User: A phenylalanine sits among leucines on one helix of my target, the polymerase nucleotidyl transferase domain-containing protein from Spirochaetota.

Target sequence: MDAFEKIRYNGIKIDKETITVIARKYGIKELSVFGSSIRDDFNENSDIDFLVVFDSSKEISLFDLLEIEQYFEDKLGRRVDLVEADGLVNPIRKKEILNTKMVLYVA

Starting 65-residue minibinder: MNRLRKLSDAERRYRLKRYLKRLWKEFKERNPGADDDAARREFRRAMEAARKELEERFRRLQERQ

Structure prediction before any mutation:
């Protein structure tokens, strides 16, 4: 089951073109979903968790992250939590996320 | 509990992002007639102008046990 089909089962509707627009603008190398977004315990109070990797040649500011997050919130009508892979410092949580993530976009 | 790790730039950005989003939510609750797009842009511009001060405040919060 691909990532788009999985999250659509939880009511999360987004297409690849929508992701590609923002990915080109900010140099997103990879975008994945993780957490409750891809589990059966997803509900109306859950945030949508995205894991992002940026092109190493890009300088990403705090406000770039806020703009990307707002873009997805506008498109999805739901709270989004955008997490950079390089910011995962808890090794147990990092291993869990990397083992369970589902990739939506690769540049 | 565990030894402290030096924060990466990405983790620092994520924590500051969460802090700014909380402040934005509180601002909207106090100002319930504001145009969301215009108010959001104005709030972000003000916070960008004060970014150095906010980063220092956030650093102090992280240094507390």
């Amino acid at each position: 089951m691909d990532a788009f089909e999985k999250i659509r089962y939880n009511g999360i509707k987004i297409d690849k073109e929508t992701i590609t627009v923002i990915a080109r603008k900010y140099g997103i190398k990879e975008l994945s979903v993780f957490g409750s977004s891809i589990r059966d315990d997803f509900n109306e109070n859950s945030d949508i968790d995205f894991l992002v990797v940026f092109d190493s040649s890009k300088e990403i500011s705090l406000f770039d992250l806020l703009e990307i997050e707002q873009y997805f919130e506008d498109k999805l009508g739901r709270r989004v939590d955008l997490v950079e892979a390089d910011g995962l410092v808890n090794p147990i949580r990092k291993k869990e996320i990397l083992n369970t993530k589902m990739v939506l976009y690769v540049a | 509990m565990n030894r402290l790790r030096k924060l990466s730039d990405a983790e620092r950005r994520y924590r500051l992002k969460r802090y700014l989003k909380r402040l934005w939510k509180e601002f909207k609750e106090r100002n319930p007639g504001a145009d969301d797009d215009a108010a959001r842009r104005e709030f972000r511009r003000a916070m960008e102008a004060a970014r150095k001060e906010l980063e220092e405040r956030f650093r102090r919060l992280q240094e507390r046990q």

What is there to go on?

Advisor: Only computation: every binding outcome is inferred from predicted structures, with nothing measured. The starting design has no reliable placement on the target. All changes are to the binder, and every residue I name from position 60 upward is the target's.

User: If we make Ala10Gly, do we lose affinity?

Advisor: No, we gain a great deal in the prediction, and this becomes the current lead. The binder now settles into place, with Gly10, in helix 1, grazing the target's Asp86 and Gly87. Removing the methyl may allow a closer approach, though such faint contact hardly explains the gain.

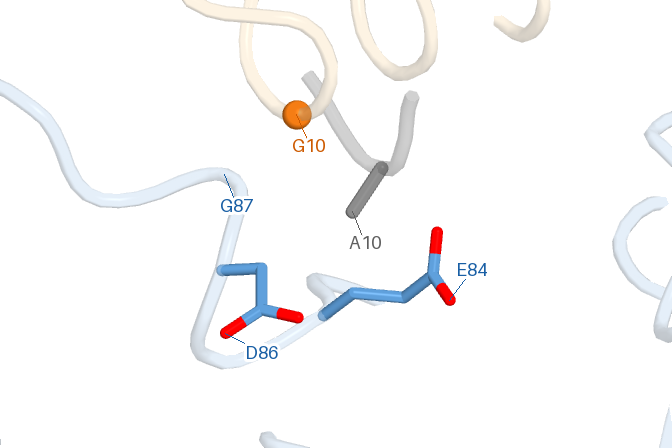
Ala10Gly near Glu84, Asp86 and Gly87, with the old side chain gray, the new one orange and target residues blue. Only one of the repeated predictions is pictured each time, with dashes for its possible hydrogen bonds; the text goes by what most predictions agree on, which may be fewer bonds.

User: Report the expected outcome of adding Lys17Phe, Asp37Glu and Arg40Leu.

Advisor: Likely improved, and all three carry forward. Lys17 had salt bridges with the target's Glu69 and Asp81; Phe17 gives these up and packs against Leu62, Leu65 and Leu66, while binder Lys21 picks up Asp81. In helix 2, Arg40 only brushed Gln70 and Asp74, whereas Leu40 rests on Leu66 and Glu67. Position 37 makes no lasting contact either way. Covering the leucines with nonpolar side chains plausibly helps, but no single change can be credited.

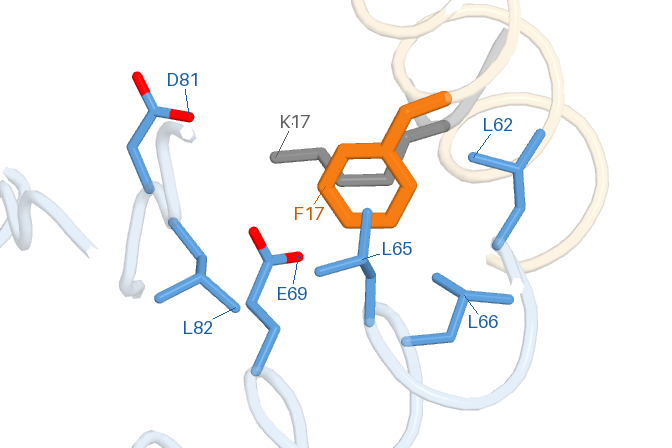
Lys17Phe beside Leu62, Leu65, Leu66, Glu69 and Asp81.

User: Is Arg13Gln with Asp36Lys deleterious to binding?

Advisor: Yes, it is predicted to be, so the current lead stays. Arg13 hydrogen-bonds to the target's Ile60 backbone, lies against Leu62 and pairs with Glu84; the shorter, neutral glutamine only skims Leu62. Lys36 trades a hydrogen bond to Gln70 for a salt bridge with Asp74, which apparently cannot compensate.

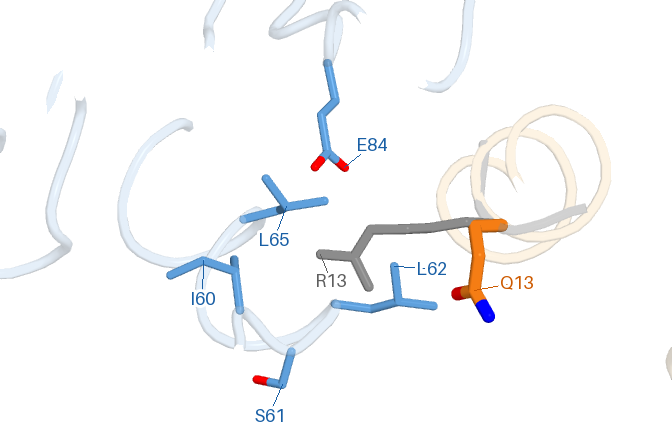
Arg13Gln near Ile60, Leu62 and Glu84.

User: Does the Lys21Arg, Trp24Leu variant lose affinity?

Advisor: Yes, predicted affinity drops sharply, and no dependable pose remains. In the current lead, Lys21 bridges the target's Glu69 and Asp81, while Trp24 covers Leu66 and hydrogen-bonds to Gln70. Either change, or their combination, could be responsible.

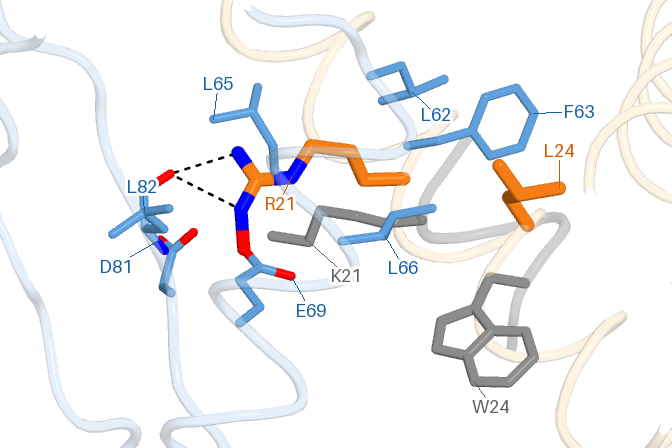
Lys21Arg and Trp24Leu near Leu66, Glu69 and Asp81.

User: If we make Lys28Tyr and Arg44Asn, do we lose affinity?

Advisor: Yes, it falls steeply in the model, and the binder's placement becomes uncertain. Lys28 only brushed the target's Gln70, while Arg44 lay against Phe63. Asparagine may be too short and polar to cover that ring, but the tyrosine could also be at fault.

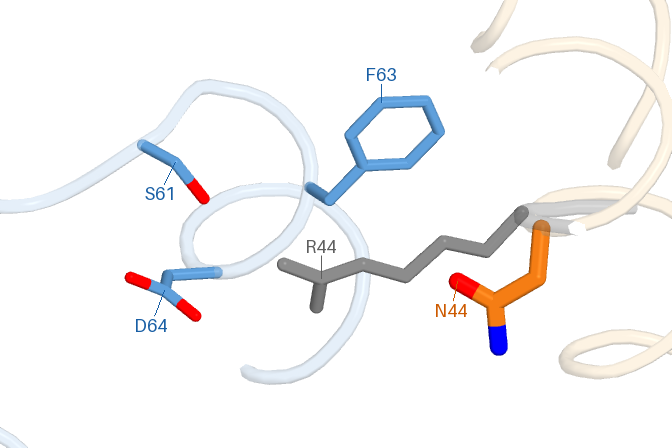
Arg44Asn, laid onto the earlier pose, near Ser61, Phe63 and Asp64.

User: What is the expected outcome of Arg13Met with Leu20Lys?

Advisor: Likely much impaired, with no settled pose. Methionine cannot reproduce Arg13's polar links to the target's Ile60 and Glu84. Leu20 nestles among Leu62, Phe63 and Leu66, where burying a lysine's charge should be costly.

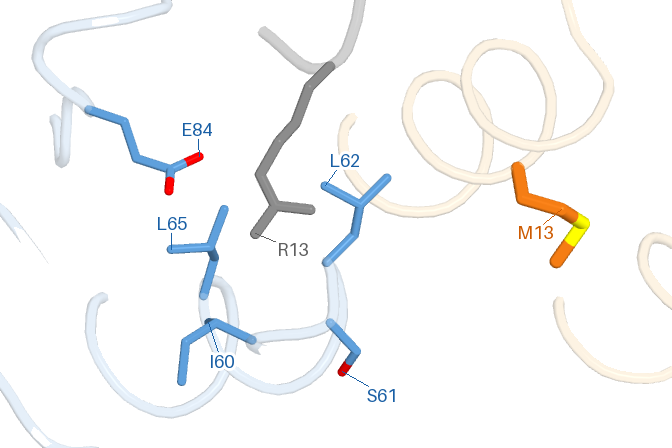
Arg13Met, laid onto the earlier pose, near Ile60, Leu62 and Glu84.

User: Are Lys21Gln and Leu40Ile together deleterious?

Advisor: Yes, by the prediction. Gln21 keeps a hydrogen bond to the target's Glu69 but forfeits both of lysine's salt bridges. Ile40 still touches Glu67 but leaves Leu66, as does binder Leu20. Lost charge pairing and looser packing may both count.

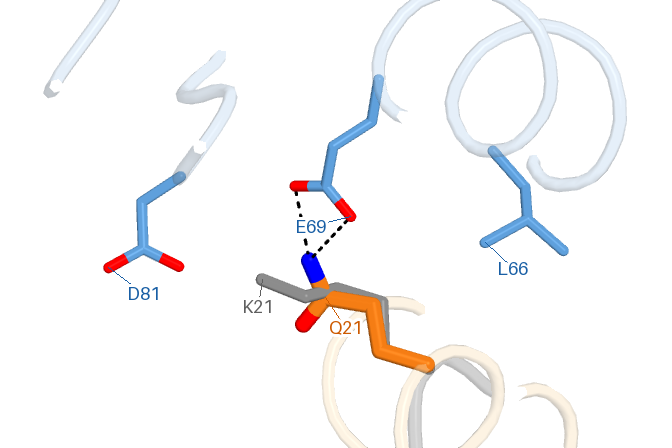
Lys21Gln beside Leu66, Glu69 and Asp81.

User: Does the Lys28Asn, Arg44Val variant lose affinity?

Advisor: Yes, a large loss is predicted. Asn28 gives up lysine's faint touch on the target's Gln70, and binder Asp36 also loses its hydrogen bond and packing there. Val44 still meets Phe63, as arginine did. These modest shifts do not fully explain the drop.

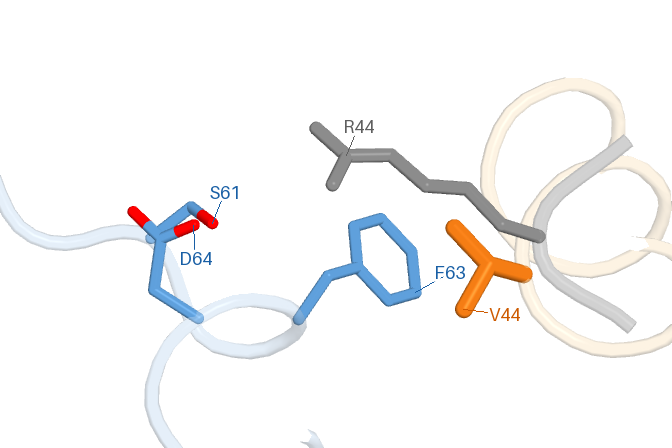
Arg44Val near Ser61, Phe63 and Asp64.

User: If we make Leu16Arg and Lys25Arg, do we lose affinity?

Advisor: No, the model has us gaining it, and both join the current lead. Arg25 reaches the target's Glu73 for a salt bridge that lysine lacked, though it remains near the like-charged Arg79. Position 16 skims Leu62 before and after, and binder Phe58 now packs against that leucine. Which change matters is unresolved.

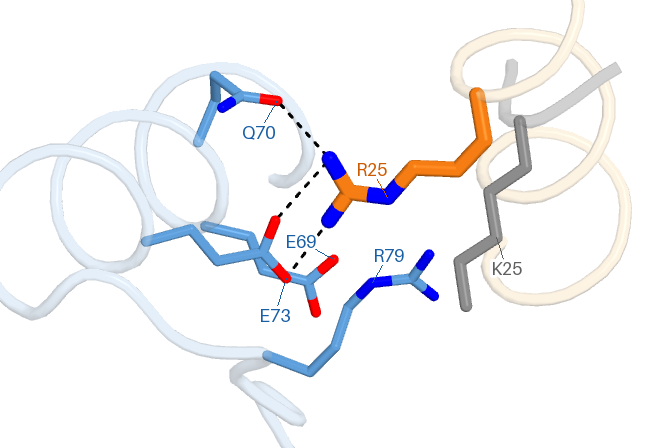
Lys25Arg near Glu73 and Arg79.

User: Report the expected outcome of Arg25Asn.

Advisor: Likely comparable, so Arg25 stays. Asparagine makes no lasting contact, shedding both the attraction to the target's Glu73 and the repulsion from Arg79. The two may roughly cancel; in any case, that salt bridge looks dispensable.

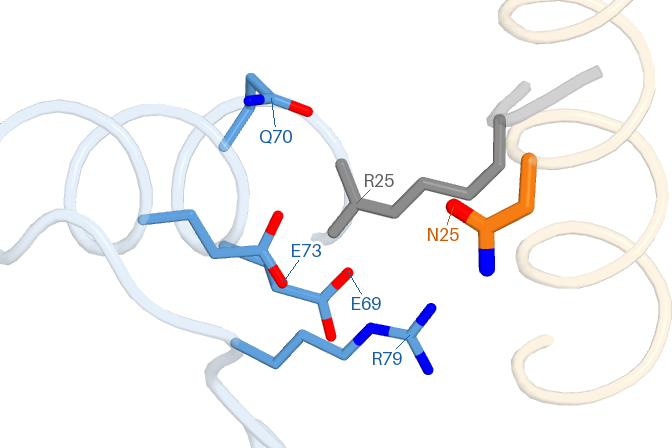
Arg25Asn near Glu73 and Arg79.

User: Is Tyr14Phe deleterious?

Advisor: No, it is predicted to be neutral, and Tyr14 is retained. Tyrosine hydrogen-bonds to the target's Asp81 and touches Val83. Without the hydroxyl, the ring rests on Gly87 instead, and binder Phe58 leaves Leu62. The hydrogen bond seems to add little.

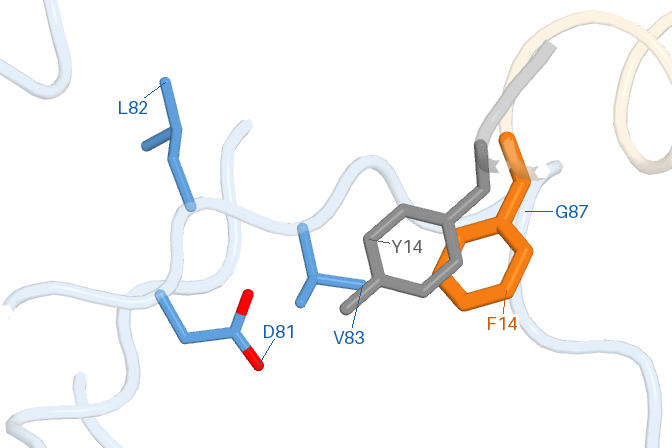
Tyr14Phe near Asp81, Val83 and Gly87.

User: Does the Lys21Tyr variant lose affinity?

Advisor: Yes, heavily in the prediction, and the pose is no longer reliable. Lys21 lays its chain along the target's Leu66 and Glu69 and pairs its charge with Glu69 and Asp81. A bulky, neutral ring probably fits poorly between those acids and can form neither salt bridge.

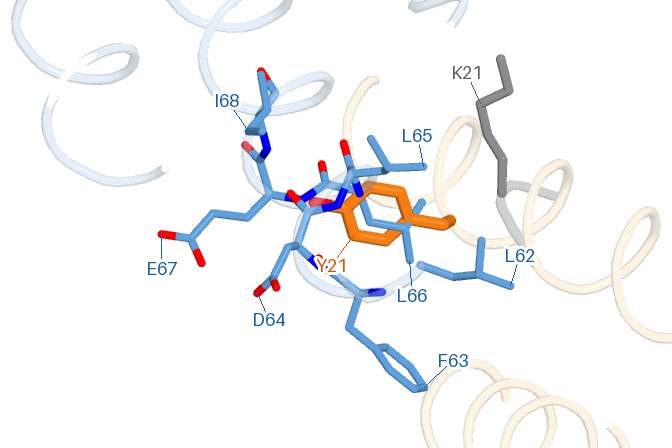
Lys21Tyr, laid onto the earlier pose, near Leu62, Leu65 and Leu66.

User: If we make Asp36Ser and Lys52Ala, do we lose affinity?

Advisor: No, predicted affinity rises, and both are carried forward. Asp36 touched the target's Gln70 but sat near Asp74, acid against acid. Ser36 hydrogen-bonds to Asp74 instead, and binder Leu40 gains contact with Gln70. Position 52 has no lasting contact either way, so relief of repulsion is the likelier explanation, though it is not isolated.

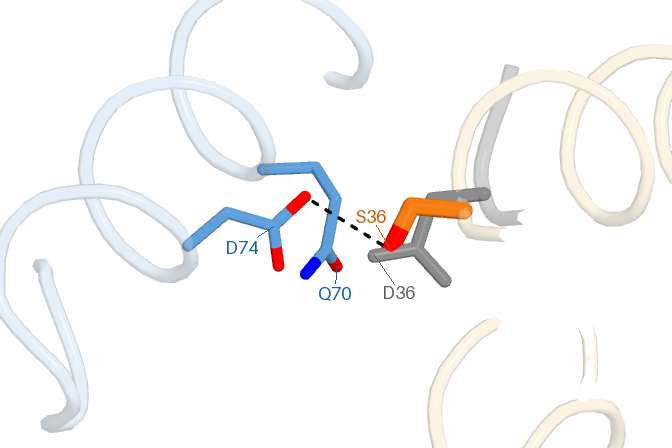
Asp36Ser beside Gln70 and Asp74.

User: What is expected from Trp24Leu alone?

Advisor: Likely comparable binding, so the current lead keeps Trp24. Leucine loses tryptophan's packing and hydrogen bond with the target's Gln70 but still covers Leu66, which suggests that nonpolar contact is enough in this design.

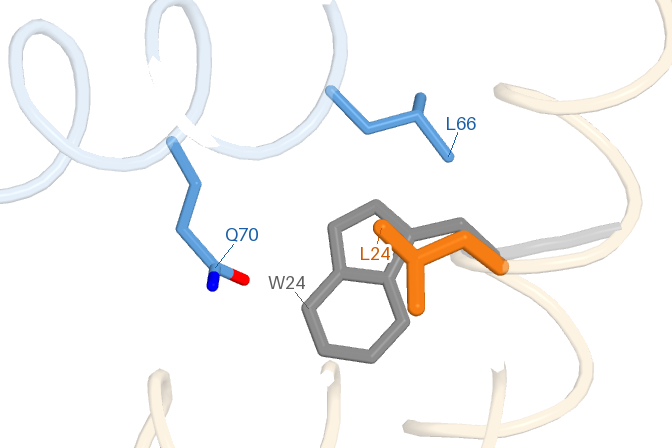
Trp24Leu beside Leu66 and Gln70.

User: Is the combination of Tyr14Gln, Arg16Thr and Arg44Glu deleterious?

Advisor: Yes, the model finds it so. Tyr14 only grazes the target's Asp81 and Gly87 in this lead, and Gln14 hydrogen-bonds to the Leu82 backbone. Thr16 sits closer against Leu62 than arginine did, but binder Phe58 loses that contact. Glu44 still rests on Phe63. The contacts point to no clear culprit.

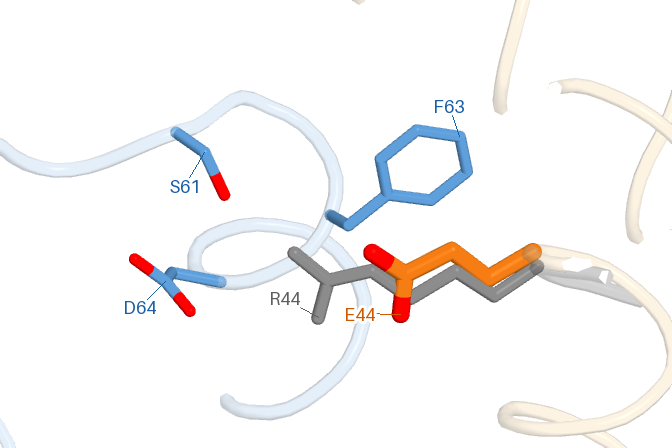
Arg44Glu near Ser61, Phe63 and Asp64.

User: Does the Lys21Arg, Arg44Glu variant lose affinity?

Advisor: No, predicted affinity is preserved, and the current lead is unchanged. Arg21 leaves the target's Leu66 but keeps both salt bridges, while binder Tyr14 regains Asp81 and Val83. Glu44 packs against Phe63 as arginine did, perhaps through its methylene groups. That shifts suspicion for the previous design toward positions 14 and 16.

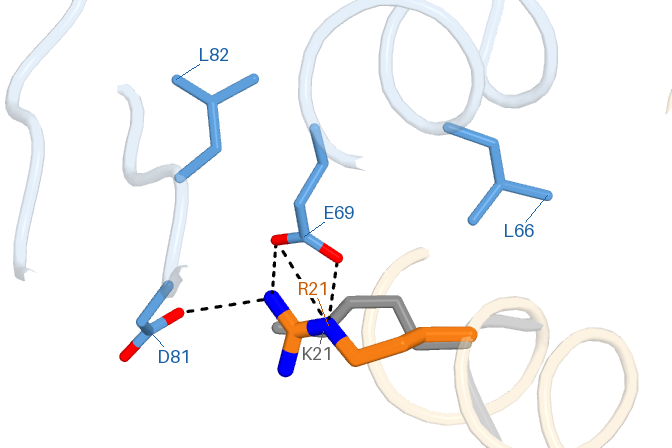
Lys21Arg near Leu66, Glu69 and Asp81.

User: If we make Lys21Arg and Glu29Arg, do we lose affinity?

Advisor: No, it holds in the prediction, without displacing the current lead. Arg21 again pairs with the target's Glu69 and Asp81, and position 29 has no lasting contact with either charge. Since Lys21Arg and Trp24Leu each seem tolerated here, their earlier joint loss may reflect the combination or that earlier lead.

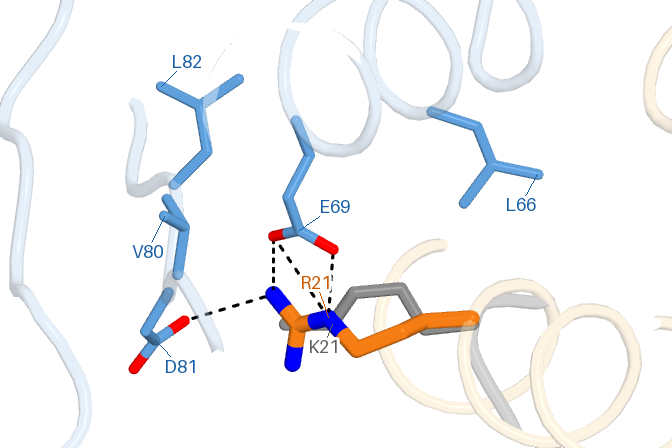
Lys21Arg beside Glu69, Asp81 and Leu82.

User: Report the expected outcome of Arg13Gln with Phe17Tyr.

Advisor: Likely impaired. Gln13 again loses the target's Ile60 and Glu84 and merely brushes Leu62. Tyr17 keeps phenylalanine's packing on Leu65 and Leu66, adding hydrogen bonds to Glu69 and the Leu65 backbone. Every design replacing Arg13 fares worse, which implicates it, though it never changes alone.

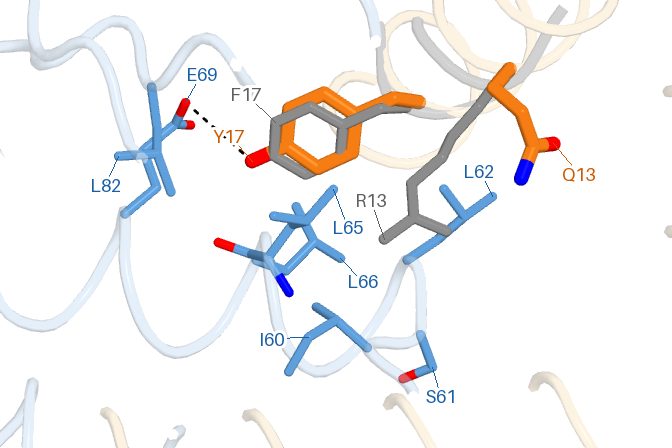
Phe17Tyr and Arg13Gln near Ile60, Leu62, Leu65, Leu66 and Glu69.

User: Which design comes out best, and what does this target want?

Advisor: The design that adds Asp36Ser and Lys52Ala, which also carries Ala10Gly, Leu16Arg, Lys17Phe, Lys25Arg, Asp37Glu and Arg40Leu. Its interface is confidently modelled, and its predicted binding is far better than the start's.

Final sequence: MNRLRKLSDGERRYRRFRYLKRLWREFKERNPGADSEAALREFRRAMEAARAELEERFRRLQERQ

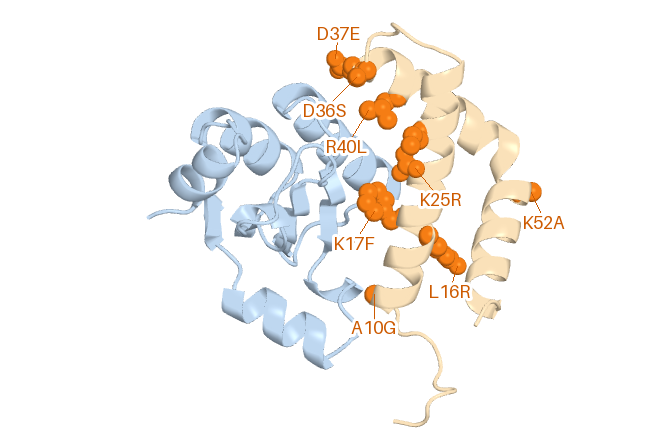
The final complex, with the target pale blue, the binder pale orange and side chains that differ from the start as orange spheres.

The predictions favor nonpolar cover for the target's Leu62, Phe63, Leu65 and Leu66, supplied by binder Phe17, Leu20, Leu40, Phe43, Met47, Phe58 and tryptophan or leucine at 24. Around that patch, they favor arginine at 13 for Glu84 and the Ile60 backbone, lysine or arginine at 21 for Glu69 and Asp81, a small hydrogen-bond donor at 36 for Asp74, and glycine at 10. Position 44, against Phe63, accepts arginine or glutamate, and the polar contacts from 14 and 25 appear optional.

They weigh most clearly against tyrosine at 21. Designs with several changes also suggest avoiding a neutral residue at 13 or 21, a charge at 20, an acid beside the target's Asp74, and replacing Lys28 while shortening Arg44.